Substitutions in an antibody Fv against an Spx/MgsR family protein

The surface this antibody covers spans parts of the target's helices, a short stretch of strand and the C-terminal loop. The target is an Spx/MgsR family RNA polymerase-binding regulatory protein, and the binder is an Fv made of heavy-chain (HC) and light-chain (LC) variable domains. Every complex described here is a model, and every outcome is predicted from those models, not measured.

Target sequence: MYTVYGLASCDTVRKAIKWLKEANQSFQFHDFRKDGIDAQKINDWLSQMGVAVLLNKKSATWRGLNEAEQAKAATEQGAIQLMTQHPALIKRPVVEQHEKVIAVGFPAAGFGGV

Starting design: VH: QVQLKESGPGLVAPSQSLSITCTVSGFSLTIYAVNWVRQPPGKGLEWLGMISPDGDTYYNSALKSRLSISKDNSKSQVFLKMNSLHTDDTARYYCARASWIGDVYWGQGTTLTVSS VL: DIQMTQSPASLSASVGETVTITCRASGNIYKRLAWYQQKQGKSPQLLVYYASNLLDGVPSRFSGSGSGTQYSLKINSLQPEDFGSYYCQHVYTDIWTFGGGTKLEIK

Co-folded model of the target and the binder:
């Protein structure tokens, strides 16, 4: 059982879901907008992957933050606050199996390469 | 059920090209990536590259200029080509498929000797 | 690119001893590390994934541990079948990076 976290409109999320269907894998989709995402879950992900992997500093949402807000990412607490307030800052998808993050984004090998 | 088997020329002269075939069974190349790894005699494992389900290729940066990986999905075959061979390329060559967390399937490997 | 430094390169031990093999990563790999055993003339065999998870069928005398940049494979009460070569591997999506290997020989 996989859990795919992200936004339904995101191309990499669609690719991940397509791959799981073609590989006959059971999964659940968690939409950040519909289902929300809390600070506790983001903190868990940070402990498993680190801020550099999880936080999308190349997004338009990041570039739209002022300097004081961007500076919050210098600490884990601040990064958690930013991603809780702006889920679009989370790299997508985050894919879990049994509460372990197995991928952030969609690797070219699919999830059979991890 | 999942199997990978490498076949190659065995002996090749320096400066020539290598072509090794990995024949797979028990899974589809349209779903799973295949990796290539080599091991010189008495030495460690060296990853060479990977071909994805969609046909994208990734290579060890130190060898990228000499490597080409391709596949034929309908024949269940993956091909490794290496140009400009040196005696240092003497090794056992493996293909391998990772699957799900904790599963990896290896071929038996095929030995290549590069010698004049 | 993450580089893996494995030590020792070779190790002699007797049956019944406990040994530890280590790998250091050039940066935090967040437990994306596997351990392989390879007996002479055979393909590598996976023992441990995600730093500490034993593959089904691997004897419980094997254990993996570590976090951040430092990882270890421990083999308690060595058996004759445990002698051979061991490799760590950083596994991140589309790229595989192996450590240099450890040859474990009978003393």
């Amino acid at each position: 059982m996989y859990t795919v976290y992200g936004l339904a409109s995101c191309d990499t999320v669609r690719k991940a879901i397509k791959w799981l269907k073609e590989a006959n894998q059971s999964f659940q989709f968690h939409d950040f907008r519909k289902d929300g995402i809390d600070a506790q879950k983001i903190n868990d992900w940070l402990s498993q992957m680190g801020v550099a992997v999880l936080l999308n500093k190349k997004s338009a949402t990041w570039r739209g933050l002022n300097e004081a807000e961007q500076a919050k990412a210098a600490t884990e607490q601040g990064a958690i606050q930013l991603m809780t307030q702006h889920p679009a800052l989370i790299k997508r998808p985050v894919v879990e199996q049994h509460e372990k993050v197995i991928a952030v984004g969609f690797p070219a090998a699919g999830f059979g390469g991890v | 059920q999942v199997q990978l088997k490498e076949s190659g020329p065995g002996l090749v002269a320096p400066s020539q090209s290598l072509s090794i075939t990995c024949t797979v069974s028990g899974f589809s190349l349209t779903i799973y990536a295949v990796n290539w790894v080599r091991q010189p005699p008495g030495k460690g494992l060296e990853w060479l590259g990977m071909i994805s389900p969609d046909g994208d290729t990734y290579y060890n940066s130190a060898l990228k200029s000499r490597l080409s990986i391709s596949k034929d999905n309908s024949k269940s075959q993956v091909f490794l080509k290496m140009n400009s061979l040196h005696t240092d390329d003497t090794a056992r060559y493996y293909c391998a498929r990772a699957s799900w967390i904790g599963d990896v399937y290896w071929g038996q490997g095929t030995t290549l000797t590069v010698s004049s | 690119d993450i580089q893996m430094t494995q030590s020792p390169a070779s190790l002699s031990a007797s049956v019944g001893e406990t040994v530890t093999i280590t790998c250091r990563a050039s940066g935090n790999i967040y437990k994306r590390l596997a351990w392989y055993q390879q007996k002479q003339g055979k393909s590598p065999q996976l023992l441990v994934y995600y730093a500490s998870n034993l593959l089904d069928g691997v004897p419980s005398r094997f254990s993996g541990s570590g976090s951040g940049t430092q990882y270890s494979l421990k083999i308690n009460s060595l058996q004759p079948e445990d002698f051979g070569s061991y490799y760590c591997q950083h596994v991140y999506t589309d790229i595989w990076t192996f450590g240099g290997g450890t040859k474990l020989e009978i003393k």

Residues are numbered sequentially along each chain, not by an antibody scheme. At the start, the HC lies against target W19, A23, Q97, I102 and the C-terminal loop, while the LC covers target Q48 to G50, K100, V101 and P107 to A109. Each variant is made from the running best and compared with it.

Q: What does HC G102R, in CDR-H3, do to the starting design?

A: Predicted binding is improved, and this variant becomes the running best. Neither the glycine nor the arginine holds a lasting contact with the target, so the contacts do not explain the gain. Replacing glycine may restrict the loop's motion, or the added charge may help from a distance.

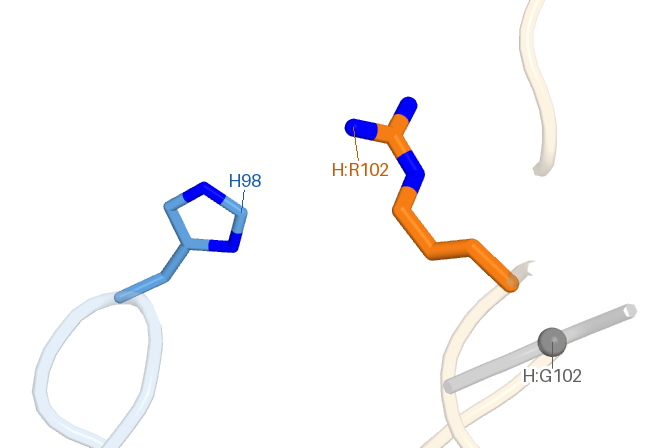
HC G102R is shown near target H98, with the old side chain in gray, the new one in orange and the target in blue. Here and below, any dashes link polar atoms that lie close in one sampled model; the text counts only contacts that most of the models share.

Q: How does an arginine fare in CDR-L2, as LC S52R?

A: Computed binding goes down, so the serine stays. This position makes no consistent contact with the target before or after the substitution, which leaves the cause unclear. Extra positive charge is evidently not helpful everywhere on the binder.

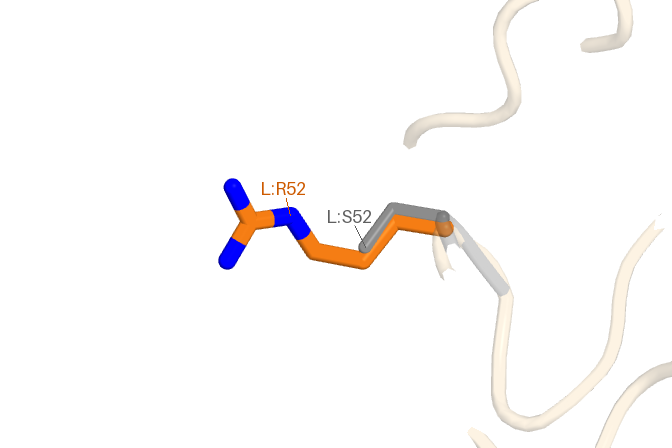
LC S52R is shown with the two binders superimposed and no target residue close enough to draw.

Q: What follows from HC Y32D in CDR-H1?

A: Predicted affinity decreases sharply, and the tyrosine is kept. In the running best, its ring rests against target W19 and G112. With aspartate, the binder cannot be placed reliably on the target. A short, charged side chain is probably a poor replacement for a broad ring beside a tryptophan.

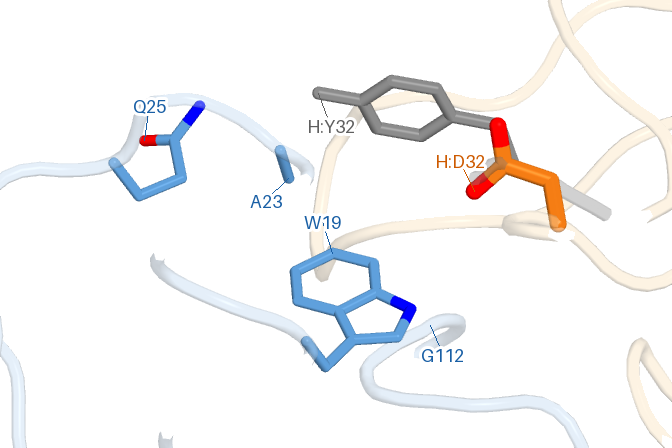
HC Y32D is shown with target W19, A23, Q25 and G112.

Q: What happens when HC Y58E in CDR-H2 is combined with LC R32Y/Y92D in CDR-L1 and CDR-L3?

A: Predicted binding is greatly reduced, and none of the substitutions is carried forward. Beforehand, HC Y58 touches target A108, LC Y92 and LC R32 lie against target M49, and the arginine also hydrogen-bonds to the backbone of target Q48 and V101. The variant gives no dependable model of the complex. Putting acids beside nonpolar residues and removing the arginine could both be costly, but this variant cannot separate those effects.

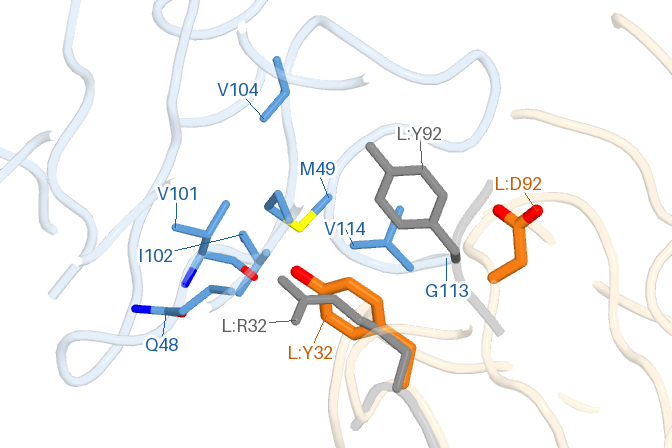
LC R32Y/Y92D is overlaid on the earlier complex, near target residues including Q48, M49, V101 and I102.

Q: What is the effect of HC Y32P/Y58W together with LC R32K?

A: Computed binding goes down steeply, leaving the running best as it was. The binder's placement becomes uncertain, so no new contacts can be described. Proline removes the ring beside target W19 and may distort CDR-H1, while tryptophan adds bulk near target A108. Lysine keeps the positive charge but lacks the flat, forked group with which arginine reaches the backbone of target Q48 and V101. Any of these could contribute.

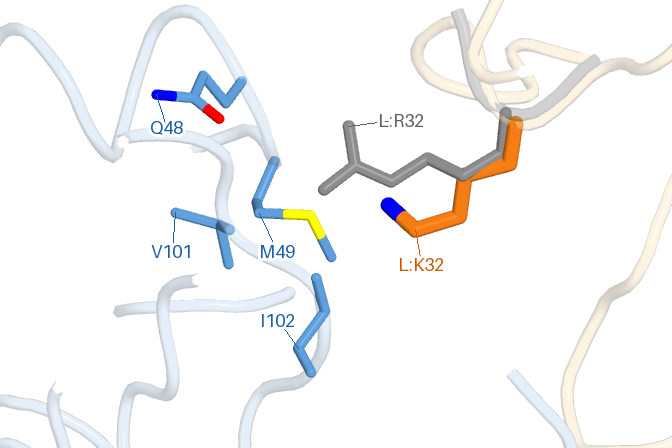
LC R32K is overlaid on the earlier complex beside target Q48, M49, V101 and I102.

Q: What does LC R32Y do on its own?

A: Predicted binding is again greatly reduced, and the arginine stays. Without its hydrogen bonds to target Q48 and V101 and its contact with target M49, no trustworthy bound arrangement emerges. This substitution is therefore enough for a large loss, although that does not show that its earlier companions are harmless. A tyrosine hydroxyl probably cannot bridge separate backbone carbonyls as arginine's guanidinium group can.

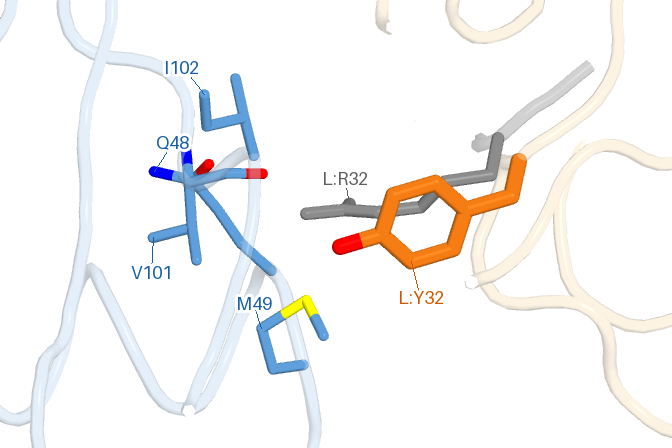
LC R32Y is overlaid on the earlier complex with target Q48, M49, V101 and I102.

Q: How does the design respond to HC I101F in CDR-H3?

A: Predicted affinity increases, and the phenylalanine joins HC G102R in the running best. The isoleucine lies against target I102, whereas the new ring rests on target Q97. A larger, flatter side chain may cover this part of the surface more fully, though the change of partner alone does not establish why it helps.

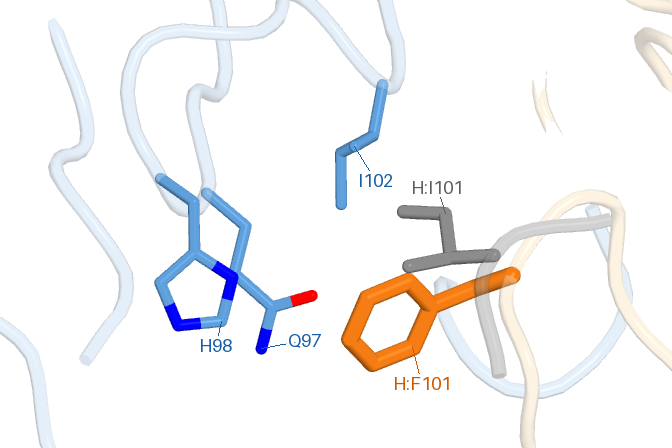
HC I101F is shown with target Q97, H98 and I102.

Q: What comes of HC P53M/W100P, in CDR-H2 and CDR-H3, together with LC W96F in CDR-L3?

A: Computed binding goes up, and all three substitutions enter the running best. HC M53 reaches target F106, where the old proline touched target A109. LC F96 settles against that alanine, whereas the tryptophan it replaces only grazed target G113. HC W100 gives up its packing with target I102 and V114 and a backbone hydrogen bond to V114, and the proline in its place merely brushes target A109 and G110.

The binder also shifts. HC D54 gains a salt bridge with target K15, HC M50 meets target A108, and HC F101 meets target I102. Contacts are lost between HC I31 and target A23, HC Y32 and target G112, and HC A33 and target A109. Removing the bulky tryptophans may let the binder seat itself more favorably, but no single substitution can take the credit.

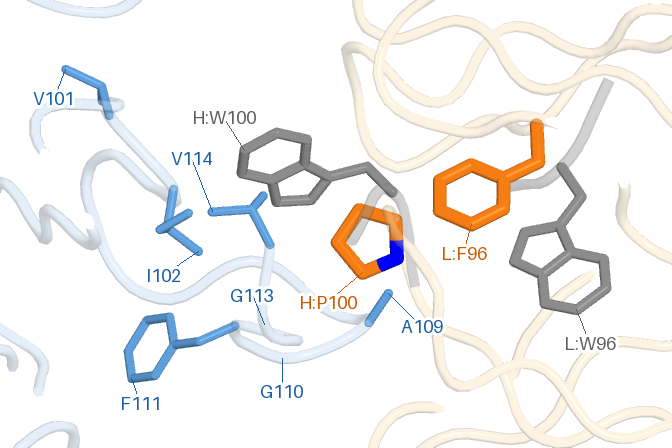
HC W100P and LC W96F are shown with target V101, I102, A109, G110, F111, G113 and V114.

Q: What does HC A98M do near the base of CDR-H3?

A: Predicted binding is reduced, so the alanine remains. Despite its length, methionine only skims target A109, just as alanine does. Elsewhere, HC F101 loses target G112, and the framework residue LC Y49 loses target V114. The added bulk seems to disturb neighboring contacts while supplying little of its own.

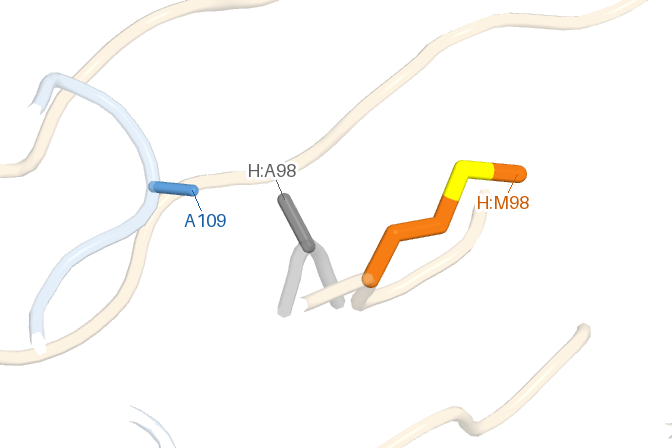
HC A98M is shown beside target A109.

Q: How does HC F101L compare with the running best?

A: Predicted affinity decreases, and phenylalanine is retained. In the shifted complex, its ring spans target I102, G112, G113 and V114. Leucine keeps target I102 and G112 but misses the end of the chain. This suggests that the site rewards the breadth of the ring as well as its nonpolar character.

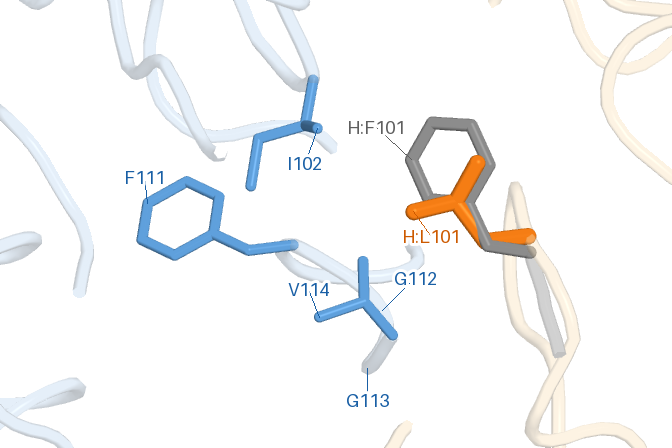
HC F101L is shown with target I102 and F111 to V114.

Q: What is the result of LC D94M in CDR-L3?

A: Computed binding goes down, and the aspartate stays. It both touches target A108 and hydrogen-bonds to that residue's backbone. Methionine lies against target A108 and A109 without the hydrogen bond. The binder moves, drawing HC M50 away from both alanines and HC S52 away from target A108. The aspartate's directional bond probably helps align this target loop with CDR-H2.

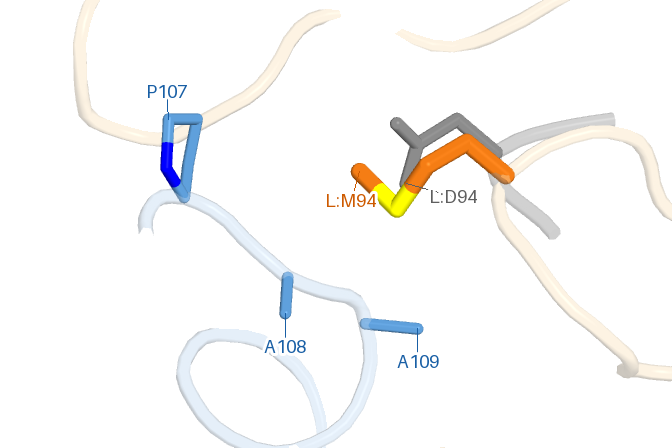
LC D94M is shown with target P107, A108 and A109.

Q: What happens with LC R32W in CDR-L1?

A: There is a large decrease in predicted affinity, and the variant is set aside. Where arginine engages target Q48, M49 and V101, tryptophan yields no reliable complex. Its ring could in principle pack against methionine, but it is rigid and has a single hydrogen-bond donor, so it probably cannot reproduce the bridge between backbone groups.

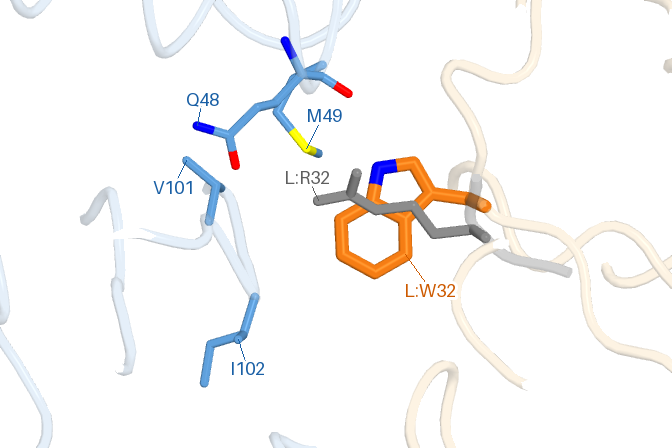
LC R32W is shown with target Q48, M49, V101 and I102.

Q: How does HC S99M, in CDR-H3, turn out?

A: Predicted binding is reduced, and the running best keeps its serine. That small residue lightly touches target A109 and G112, while methionine finds no stable partner. HC A33 regains contact with target A109, but this does not rescue the variant. The contacts give no clear reason for the loss, though a long side chain may fit this loop poorly.

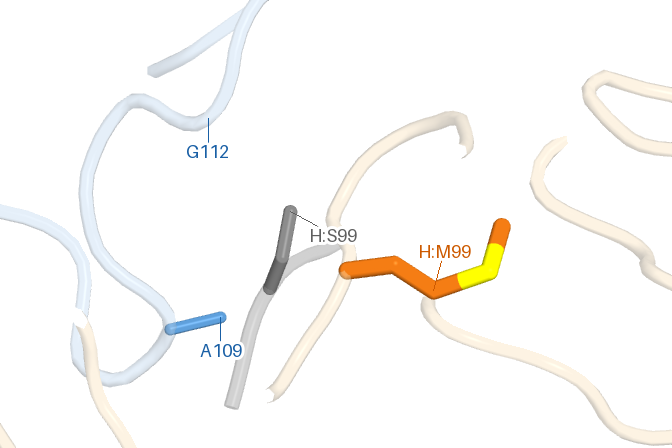
HC S99M is shown with target A109 and G112.

Q: What does the polar substitution HC F101N do?

A: Computed binding goes down by a wide margin, so phenylalanine stays. Asparagine keeps none of the ring's contacts with target I102 and G112 to V114, and LC Y49 also loses target V114. New contacts from HC A33, A98 and P100 to target A109, G113 and Q25, respectively, do not compensate. The loss is larger than with leucine, as expected if this patch prefers a large nonpolar partner.

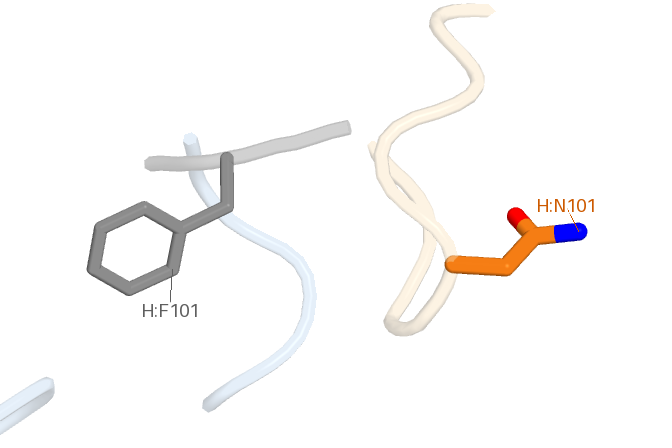
HC F101N is shown with the two binders superimposed and no target residue near enough to draw.

Q: What is the effect of LC Y50H in CDR-L2?

A: Predicted affinity decreases, and the tyrosine is kept. Both rings lie against target K100, so no lost partner accounts for the result. Tyrosine's larger, more electron-rich ring may better suit the lysine's long chain and positive charge.

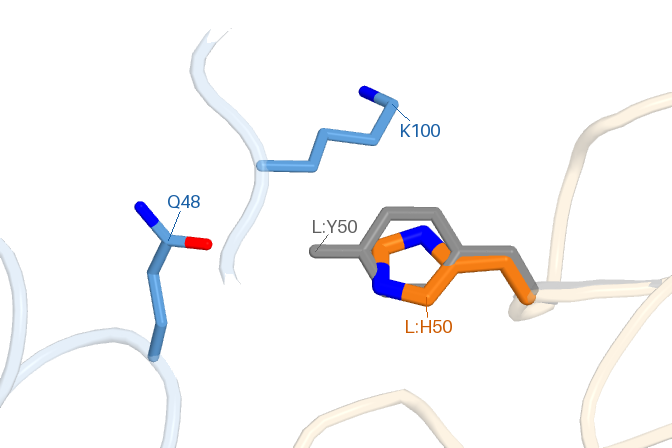
LC Y50H is shown with target Q48 and K100.

Q: How does the design fare with LC R32V?

A: Predicted binding is strongly reduced, and the running best is unchanged. Valine has neither the reach nor the side-chain donors to bond with the backbone of target Q48 and V101, and the model gives no convincing placement for the binder. A small nonpolar residue thus fares much like the aromatic ones, which points to arginine's particular shape and hydrogen bonding.

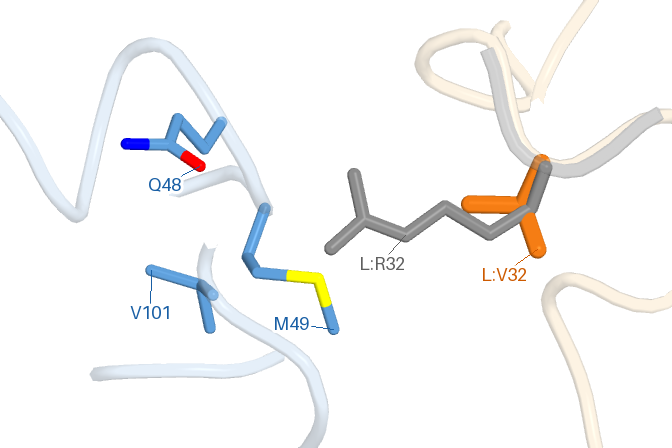
LC R32V is overlaid on the earlier complex with target Q48, M49 and V101.

The best design overall carries HC P53M/W100P/I101F/G102R and LC W96F. Its predicted binding is greatly improved over the start, and its interface is modeled with confidence.

Final design: VH: QVQLKESGPGLVAPSQSLSITCTVSGFSLTIYAVNWVRQPPGKGLEWLGMISMDGDTYYNSALKSRLSISKDNSKSQVFLKMNSLHTDDTARYYCARASPFRDVYWGQGTTLTVSS VL: DIQMTQSPASLSASVGETVTITCRASGNIYKRLAWYQQKQGKSPQLLVYYASNLLDGVPSRFSGSGSGTQYSLKINSLQPEDFGSYYCQHVYTDIFTFGGGTKLEIK

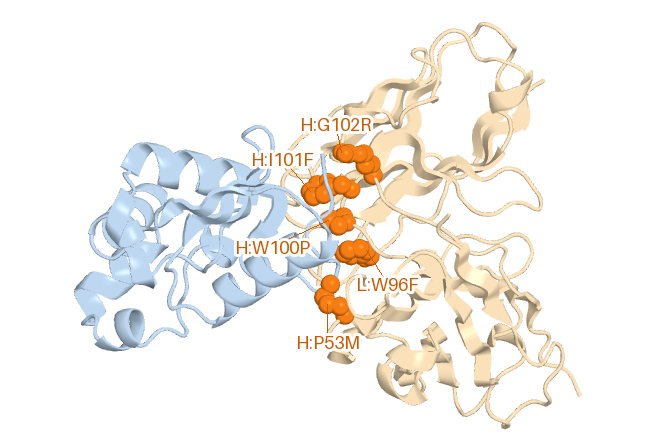
The whole final complex shows the target in pale blue and the binder in pale orange, with side chains that differ from the start as orange spheres.

Against this target, the predictions favor polar side chains that bond to exposed backbone, with aromatic and nonpolar packing around them. They favor arginine at LC 32, bridging target Q48 and V101 beside M49, and aspartate at LC 94, holding the backbone of target A108. At HC 101 they prefer a broad nonpolar ring over target I102 and the C-terminus, and at LC 50 they prefer tyrosine to histidine against target K100. Tyrosine is also favored over aspartate at HC 32, a comparison made before the binder shifts.

HC M53 against target F106, HC P100, and LC F96 against target A109 are favored as a set, accompanied by the salt bridge from HC D54 to target K15. HC R102 is favored without a contact to explain it. HC Y58 and LC Y92 remain at the interface but are never changed alone. The predictions argue against replacing LC R32, putting a smaller or polar residue at HC 101, trading the hydrogen bond of LC D94 for nonpolar contact, or enlarging the small residues at HC 98 and 99 to methionine.